Nanobody variants against a bacterial PqqD family protein

The starting design is a 125-residue nanobody that lays its CDR3 loop along a strand of the target, a bacterial PqqD family protein. All structures and binding effects here, however plausible, are computed rather than measured.

Target sequence: MYRKNPRVLETDLAHELILLDPGTGEMFSLNETGRRVWRALPADSAIALARELEAALEVDLETAERDVRALLHRLRASDLIQAE

Starting nanobody: EVQLVESGGGVVQPGGSLRLSCAASGFTVSESVTYWYRQAAGIERELIASISYSGVTMYVDSVKGRFTISRDNSENTMYLQMNSLRAEDTGLYYCAKGKITGITGTIVRYTPAYWGQGTLVTVSS

Predicted starting complex, target first:
Amino acid sequence: MYRKNPRVLETDLAHELILLDPGTGEMFSLNETGRRVWRALPADSAIALARELEAALEVDLETAERDVRALLHRLRASDLIQAE
Amino acid sequence: EVQLVESGGGVVQPGGSLRLSCAASGFTVSESVTYWYRQAAGIERELIASISYSGVTMYVDSVKGRFTISRDNSENTMYLQMNSLRAEDTGLYYCAKGKITGITGTIVRYTPAYWGQGTLVTVSS
């Protein structure tokens, strides 16, 4: 189970997403793939998110799952999401 | 060499207004992530507002609706318009420039890295 950290500020720009952590001052620019994953939160699993990417983009499920797992790892390492 | 110089601080009564300036050199403000921070006596510096690379402005709740961040590309200067000032807004105000500290295929991370020396704002009756 993955969910957004509620302290993070966000602004959605169609093909780009800006996140700001006011506690650290860190700002993150997510591309369209990252934006789609963020907008799909909360999510039960990485595979659930990967299926959404496979449906939305021309990418096979194995590639989508690898990329989603890497993205979730980076978002959690930056304290932008919480995992349960 | 990146430099930021704040000005416009002073003493103002509660409810008053003040406009701070941040003159930048060594980088282009309109192509950068920039911030305003403040520091009250005895506490850590806190972020209050930012402008993203693409020009998106974001504010913390304590200043939203009262403060406006902007930039003037012809003067390479960032501004903070502060309205409806309160005693709790008293502090040293810094502008800052971010730098890229991480890039992946999906995320670019910016971290505040270059700071001015600050300009003092005092709100007192």

Numbering is sequential along each chain, not by an antibody scheme, and residues belong to the nanobody unless marked as the target's. Thr106, Val108 and Tyr110 form backbone hydrogen bonds with target Asn31, Ser29 and Met27, while Ile107 reaches into a hydrophobic patch between that strand and a helix. Val56 and Met58 of CDR2, with framework Leu47, cover the neighbouring target strands.

Trial 1 makes the change Thr106→Ser, where the threonine rests against target Asn31. Predicted binding is essentially unchanged, so the start remains the running best. Serine keeps the backbone bond and adds a hydrogen bond to that asparagine, suggesting that the methyl group is dispensable.

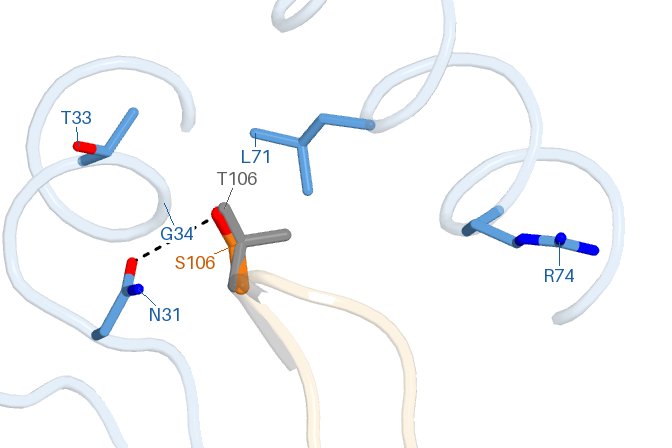
Thr106→Ser near target Asn31 and Thr33, with the old side chain gray, the new one orange and target residues blue. Dashes in these pictures mark polar contacts in a single prediction; only those that persist from model to model count as bonds in the text.

Trial 2 tries Val33→Leu in CDR1, where valine touches target Met27. The variant underperforms in silico and is dropped. Leucine still meets the methionine and Tyr53 joins it, but Ser52 loses that contact and Ser54 loses its hydrogen bond to target Glu16. The longer side chain may crowd CDR2.

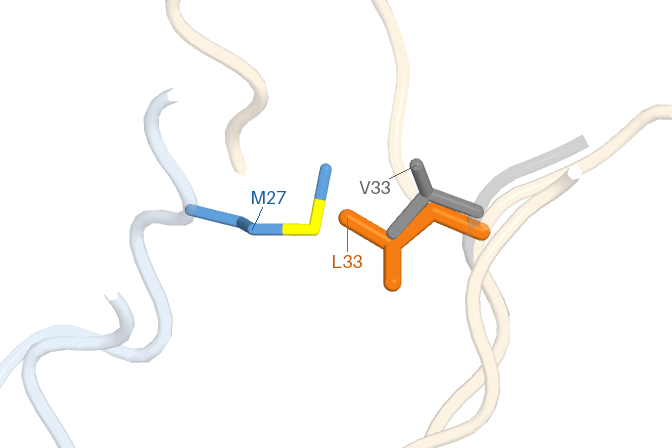
Val33→Leu beside target Met27.

Trial 3 combines Ser52→Phe + Val56→Thr in CDR2. The serine lies against target Met27, and the valine against target Thr11 and Leu13. A large predicted loss rules the pair out. No reliable bound arrangement emerges, so new contacts cannot be read. The ring may be too bulky, or threonine too polar for its surroundings, but neither change is tested alone.

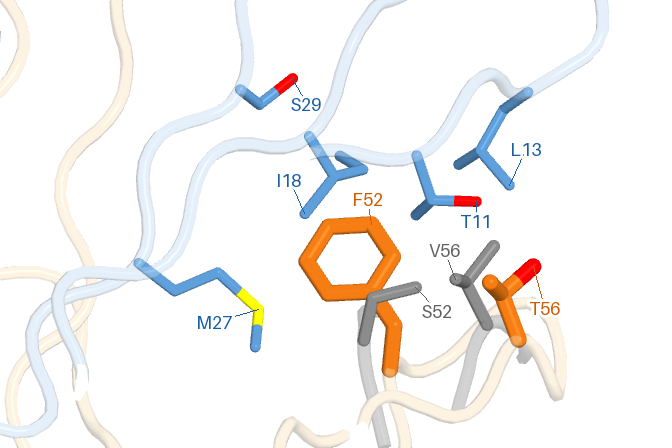
Ser52→Phe + Val56→Thr with target Thr11, Leu13, Ile18 and Met27.

Trial 4 is Tyr110→Trp + Thr111→Tyr in CDR3, where Tyr110 leans on target Met27 and Thr111 only grazes target Glu26. Predicted binding is reduced, and neither change is kept. Tryptophan retains the backbone bond and also reaches target Ser29, while Tyr111 makes little contact. One or both rings may add more bulk than this stretch comfortably holds.

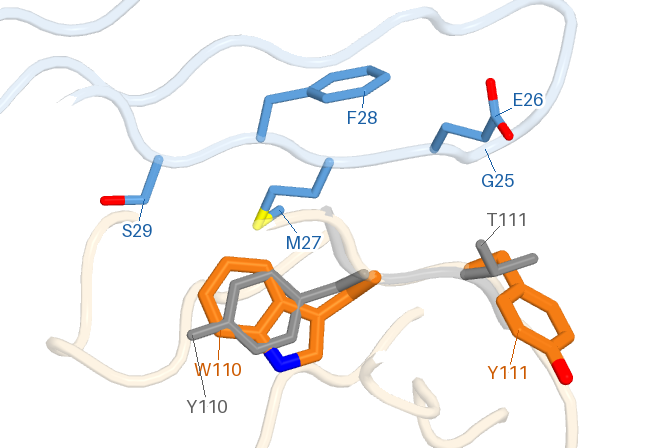
Tyr110→Trp + Thr111→Tyr along target Gly25 to Ser29.

Trial 5 pairs Tyr59→Phe + Arg109→Thr. Tyr59 in CDR2 brushes target Leu9, and Arg109 in CDR3 lies on target Phe28. Predicted binding holds level, leaving the running best in place. Phe59 stays peripheral, and Thr109 touches target Glu26 and Phe28, so a positive charge at 109 seems unnecessary.

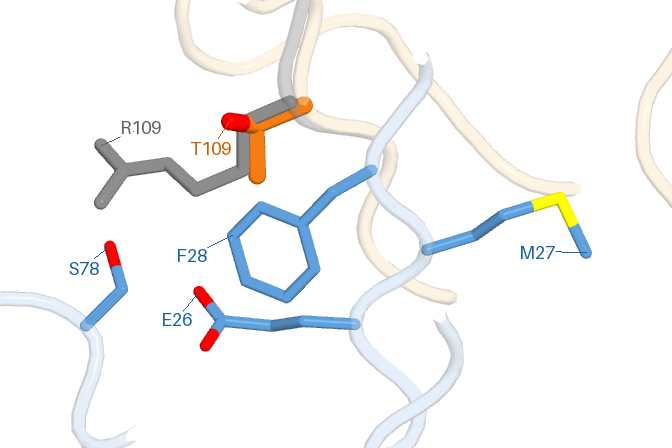
Arg109→Thr near target Glu26 and Phe28.

Trial 6 tests Thr106→Lys, again at the residue paired with target Asn31. There is no clear predicted gain or loss, and threonine stays. Lysine preserves the backbone bond and extends to target Thr33. As with serine, the main chain appears to matter more than the side chain.

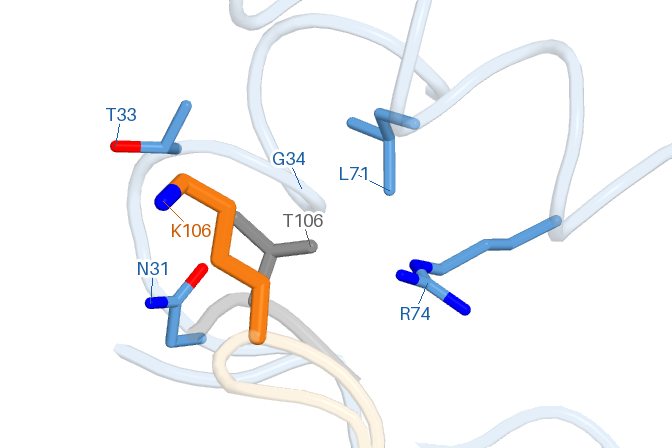
Thr106→Lys near target Asn31 and Thr33.

Trial 7 introduces Ile103→Arg at a CDR3 position with no lasting target contact. The result is a large predicted gain, and this becomes the running best. Arginine makes no steady contact either, but Thr111 now sits against target Glu26 and hydrogen-bonds to it. The loop may settle differently, though the contacts do not explain so large an effect. The bond from Ser54 to target Glu16 disappears, as it also does in neutral and losing variants, so it seems not to decide the outcome.

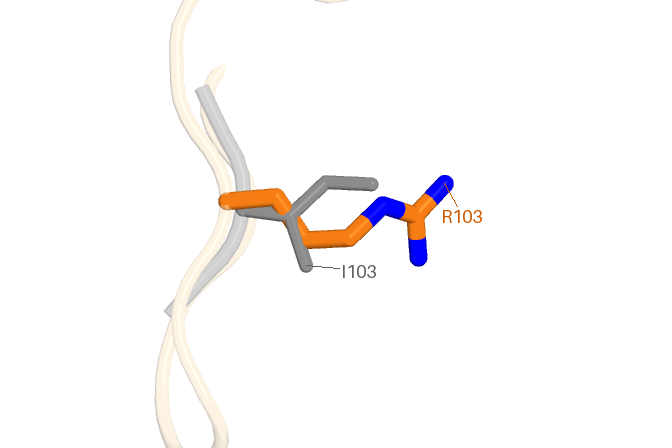
Ile103→Arg, with no target residue close enough to draw.

Trial 8 adds Gly105→Ser, where the glycine backbone hydrogen-bonds to target Asn31. Predicted binding is improved, and the change is carried forward with Arg103. Serine makes the same bond and no new contact. Since glycine is unusually flexible, replacing it may help hold CDR3 in its bound shape.

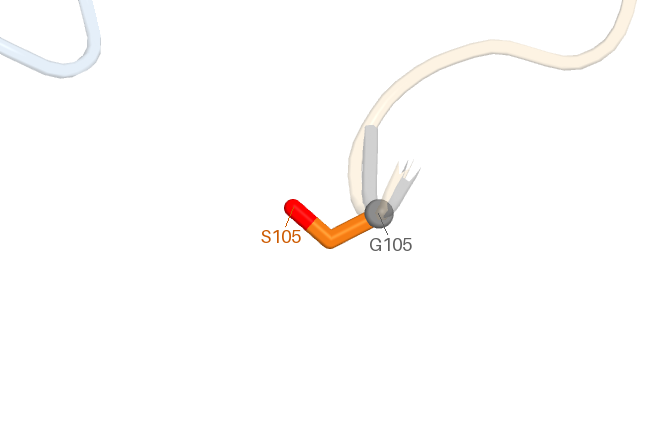
Gly105→Ser, with no target residue within drawing range.

Trial 9 makes Pro112→His late in CDR3, where proline rests on target Gly25. It underperforms badly in silico and is discarded. Histidine hydrogen-bonds to the backbone of target Thr24, and Arg109 gains a salt bridge to target Glu26. However, Thr111 loses its bond to that glutamate, and Tyr35 no longer presses against target Gly25. Proline's compact, rigid ring probably organizes this corner in a way that extra polar contacts cannot replace.

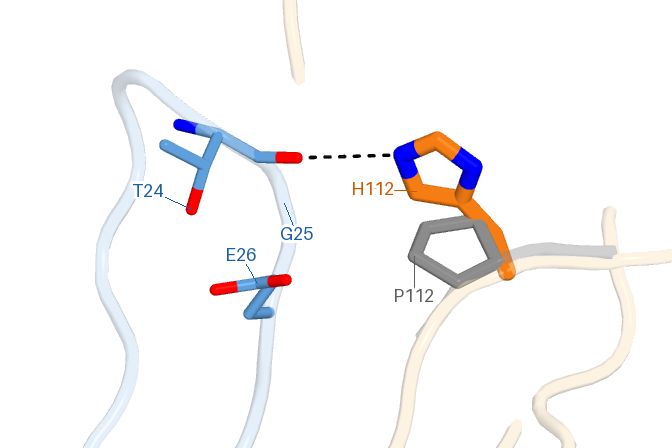
Pro112→His beside target Thr24, Gly25 and Glu26.

Trial 10 tries Ile107→Phe, where isoleucine nestles among target Phe28, Leu30 and Leu71. Predicted binding is about the same, so isoleucine remains. The ring keeps the first two contacts and trades target Leu71 for Arg74 and Leu75 on the same helix. This patch apparently accepts either hydrophobic shape without rewarding extra size.

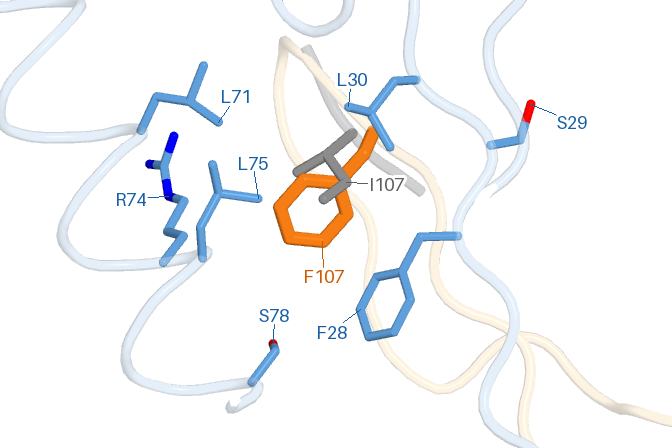
Ile107→Phe among target Phe28, Leu30, Leu71, Arg74 and Leu75.

Trial 11 combines Gly98→Ala + Ser105→Arg in CDR3. Gly98 has no steady target contact, and Ser105 bonds through its backbone to target Asn31. The pair outperforms the running best in silico, and both changes are kept. Arg105 retains that bond and reaches target Asp67, a suitable neighbour for a positive side chain. Ala98 gains no contact but might stiffen the loop's base. Elsewhere, Tyr53 gains a hydrogen bond to target Ser29, and Pro112 meets target Glu26. Either change could be responsible.

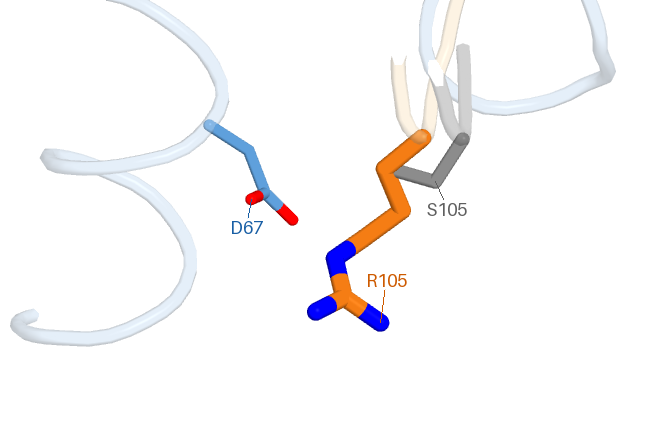
Ser105→Arg beside target Asp67.

Trial 12 puts Arg109→Pro at the residue lying on target Phe28. Predicted binding is sharply reduced, so arginine stays. Proline touches target Phe28 and Arg74, but Tyr35 loses its packing against target Gly25 and Tyr53 its bond to target Ser29. Given that threonine is tolerated here, the likely cause is proline's restricted backbone, which suits a paired strand poorly.

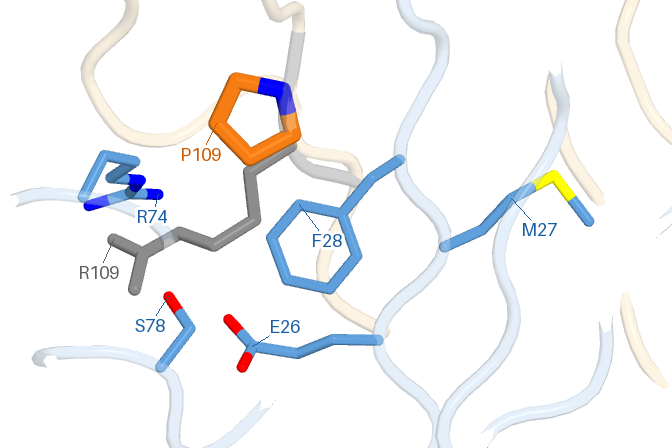
Arg109→Pro near target Glu26, Phe28 and Arg74.

Trial 13 tests Ile51→Trp at a CDR2 residue that scarcely reaches target Met27. The variant ties in silico and is not adopted. Tryptophan is just as marginal, while contact with target Ile18 passes from Val56 to Ser52. The added bulk probably lies outside the interface.

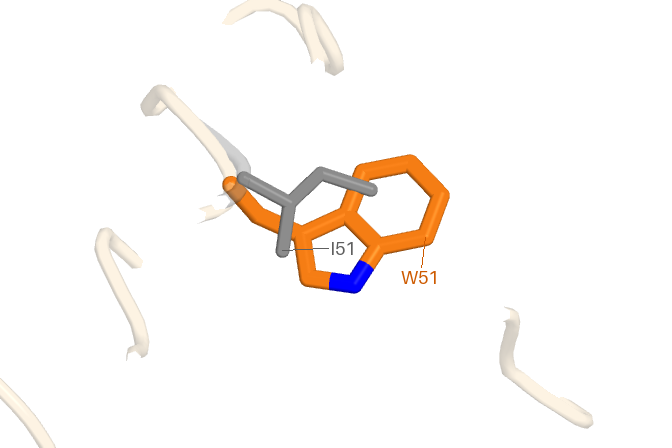
Ile51→Trp, with no target residue near enough to show.

Trial 14 makes Val108→Thr at the residue whose backbone pairs with target Ser29. Predicted binding is effectively unchanged, and valine is retained. The backbone bond persists, plausibly because both side chains are beta-branched and suit an extended strand.

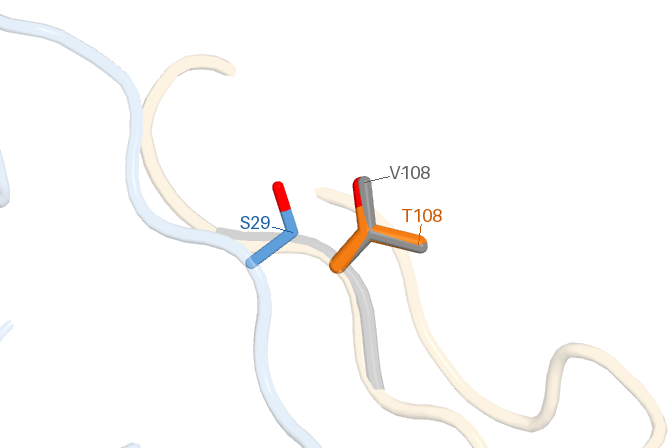
Val108→Thr opposite target Ser29.

Trial 15 tries Tyr53→His in CDR2, where tyrosine now hydrogen-bonds to target Glu16 and Ser29. No clear predicted difference follows, and the running best stands. Histidine only skims those residues and target Ile18, suggesting that the tyrosine's bonds contribute little overall.

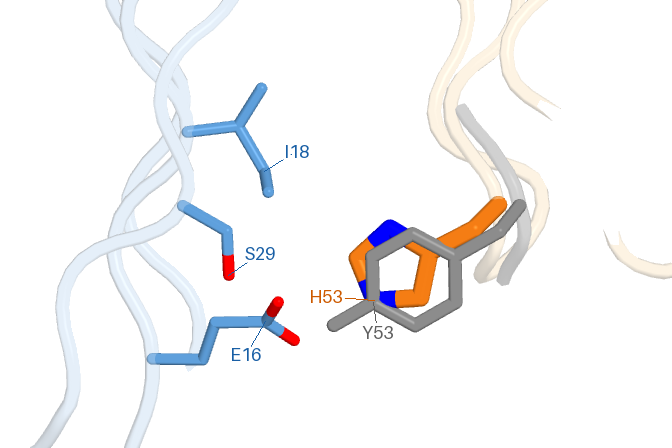
Tyr53→His near target Glu16, Ile18 and Ser29.

Trial 16 returns to the backbone partner of target Ser29 with Val108→Ile. It matches the running best in silico and is set aside. As with threonine, the backbone bond survives while Val56 loses touch with target Ile18. Neither added polarity nor slightly greater size seems to matter here.

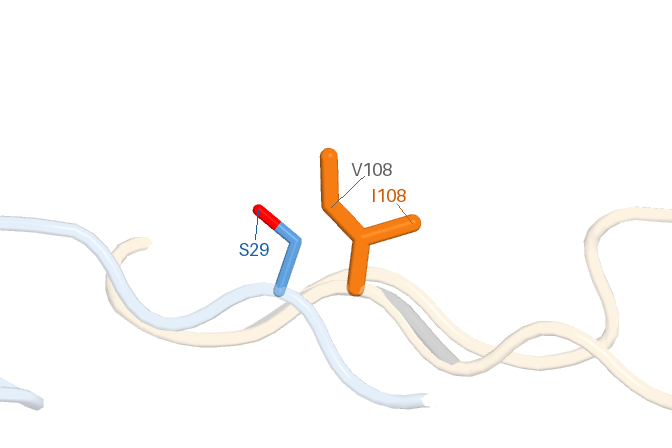
Val108→Ile opposite target Ser29.

Trial 17 joins Tyr53→Ile + Arg103→Val. The tyrosine bonds to target Glu16 and Ser29, whereas the arginine has no stable partner on the target. Predicted binding stays about level, and the pair is not kept. Neither new residue makes steady contact, though Ser54 regains its bond to target Glu16. Unless the changes offset each other, the earlier gain at 103 does not depend on arginine's charge.

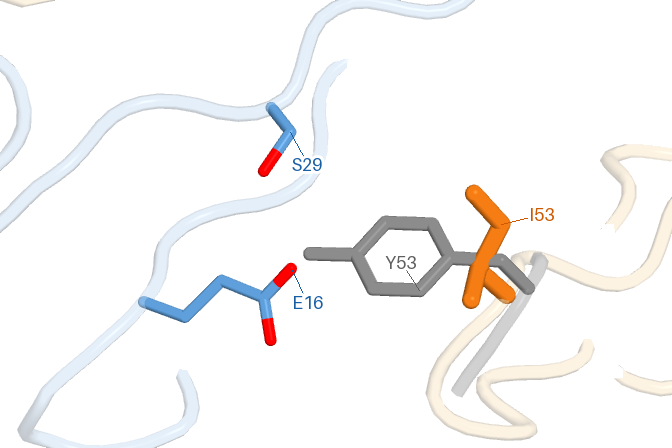
Tyr53→Ile near target Glu16 and Ser29.

Trial 18 applies Tyr53→Pro to the same partner of target Glu16 and Ser29. Predicted binding is roughly unchanged, and tyrosine stays. Proline has no lasting target contact, which again suggests that these hydrogen bonds are optional, perhaps because water satisfies the same groups nearly as well.

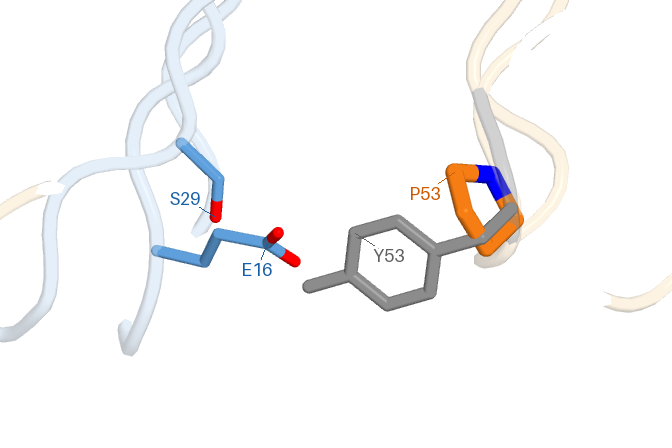
Tyr53→Pro near target Glu16 and Ser29.

The overall best is the design from trial 11, carrying Gly98→Ala + Ile103→Arg + Gly105→Arg. It shows a large predicted gain over the start, and its interface is modelled with confidence.

Final nanobody: EVQLVESGGGVVQPGGSLRLSCAASGFTVSESVTYWYRQAAGIERELIASISYSGVTMYVDSVKGRFTISRDNSENTMYLQMNSLRAEDTGLYYCAKAKITGRTRTIVRYTPAYWGQGTLVTVSS

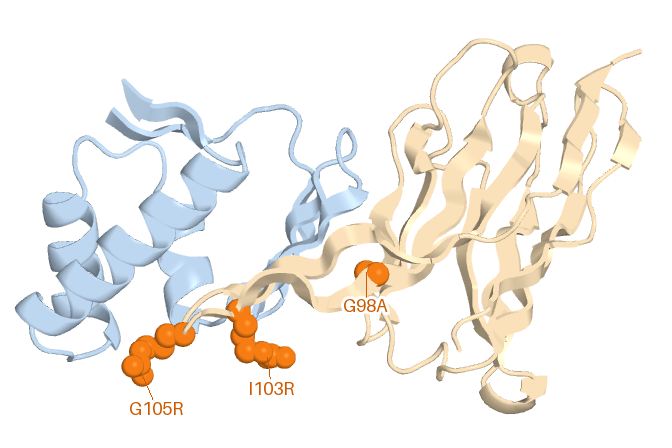
The final complex, with the target pale blue, the nanobody pale orange and side chains that differ from the start as orange spheres.

Against this target, the predictions favor a CDR3 that pairs through the backbones of 106, 108 and 110 with target Asn31, Ser29 and Met27. Position 106 accepts short or long polar side chains, and 108 accepts each beta-branched one. Position 107 suits a hydrophobic residue, isoleucine or phenylalanine, against target Phe28 and Leu30. Serine or arginine is preferred to glycine at 105, with arginine reaching target Asp67 in a design that also has Ala98. Arginine is favored over isoleucine at 103, apparently indirectly. Tyr110, Thr111 and Pro112 fit target Gly25 to Met27, supported by Tyr35, while nonpolar Leu47, Val56 and Met58 cover the area around target Leu13, Ile18 and Leu20.

The predictions argue against proline at 109, histidine in place of Pro112, and leucine at 33. The paired changes at 52 and 56 and at 110 and 111 also suggest avoiding extra bulk around target Met27. Position 53 tolerates very different side chains, and throughout the interface, preserving loop shape and fit appears to count for more than adding contacts.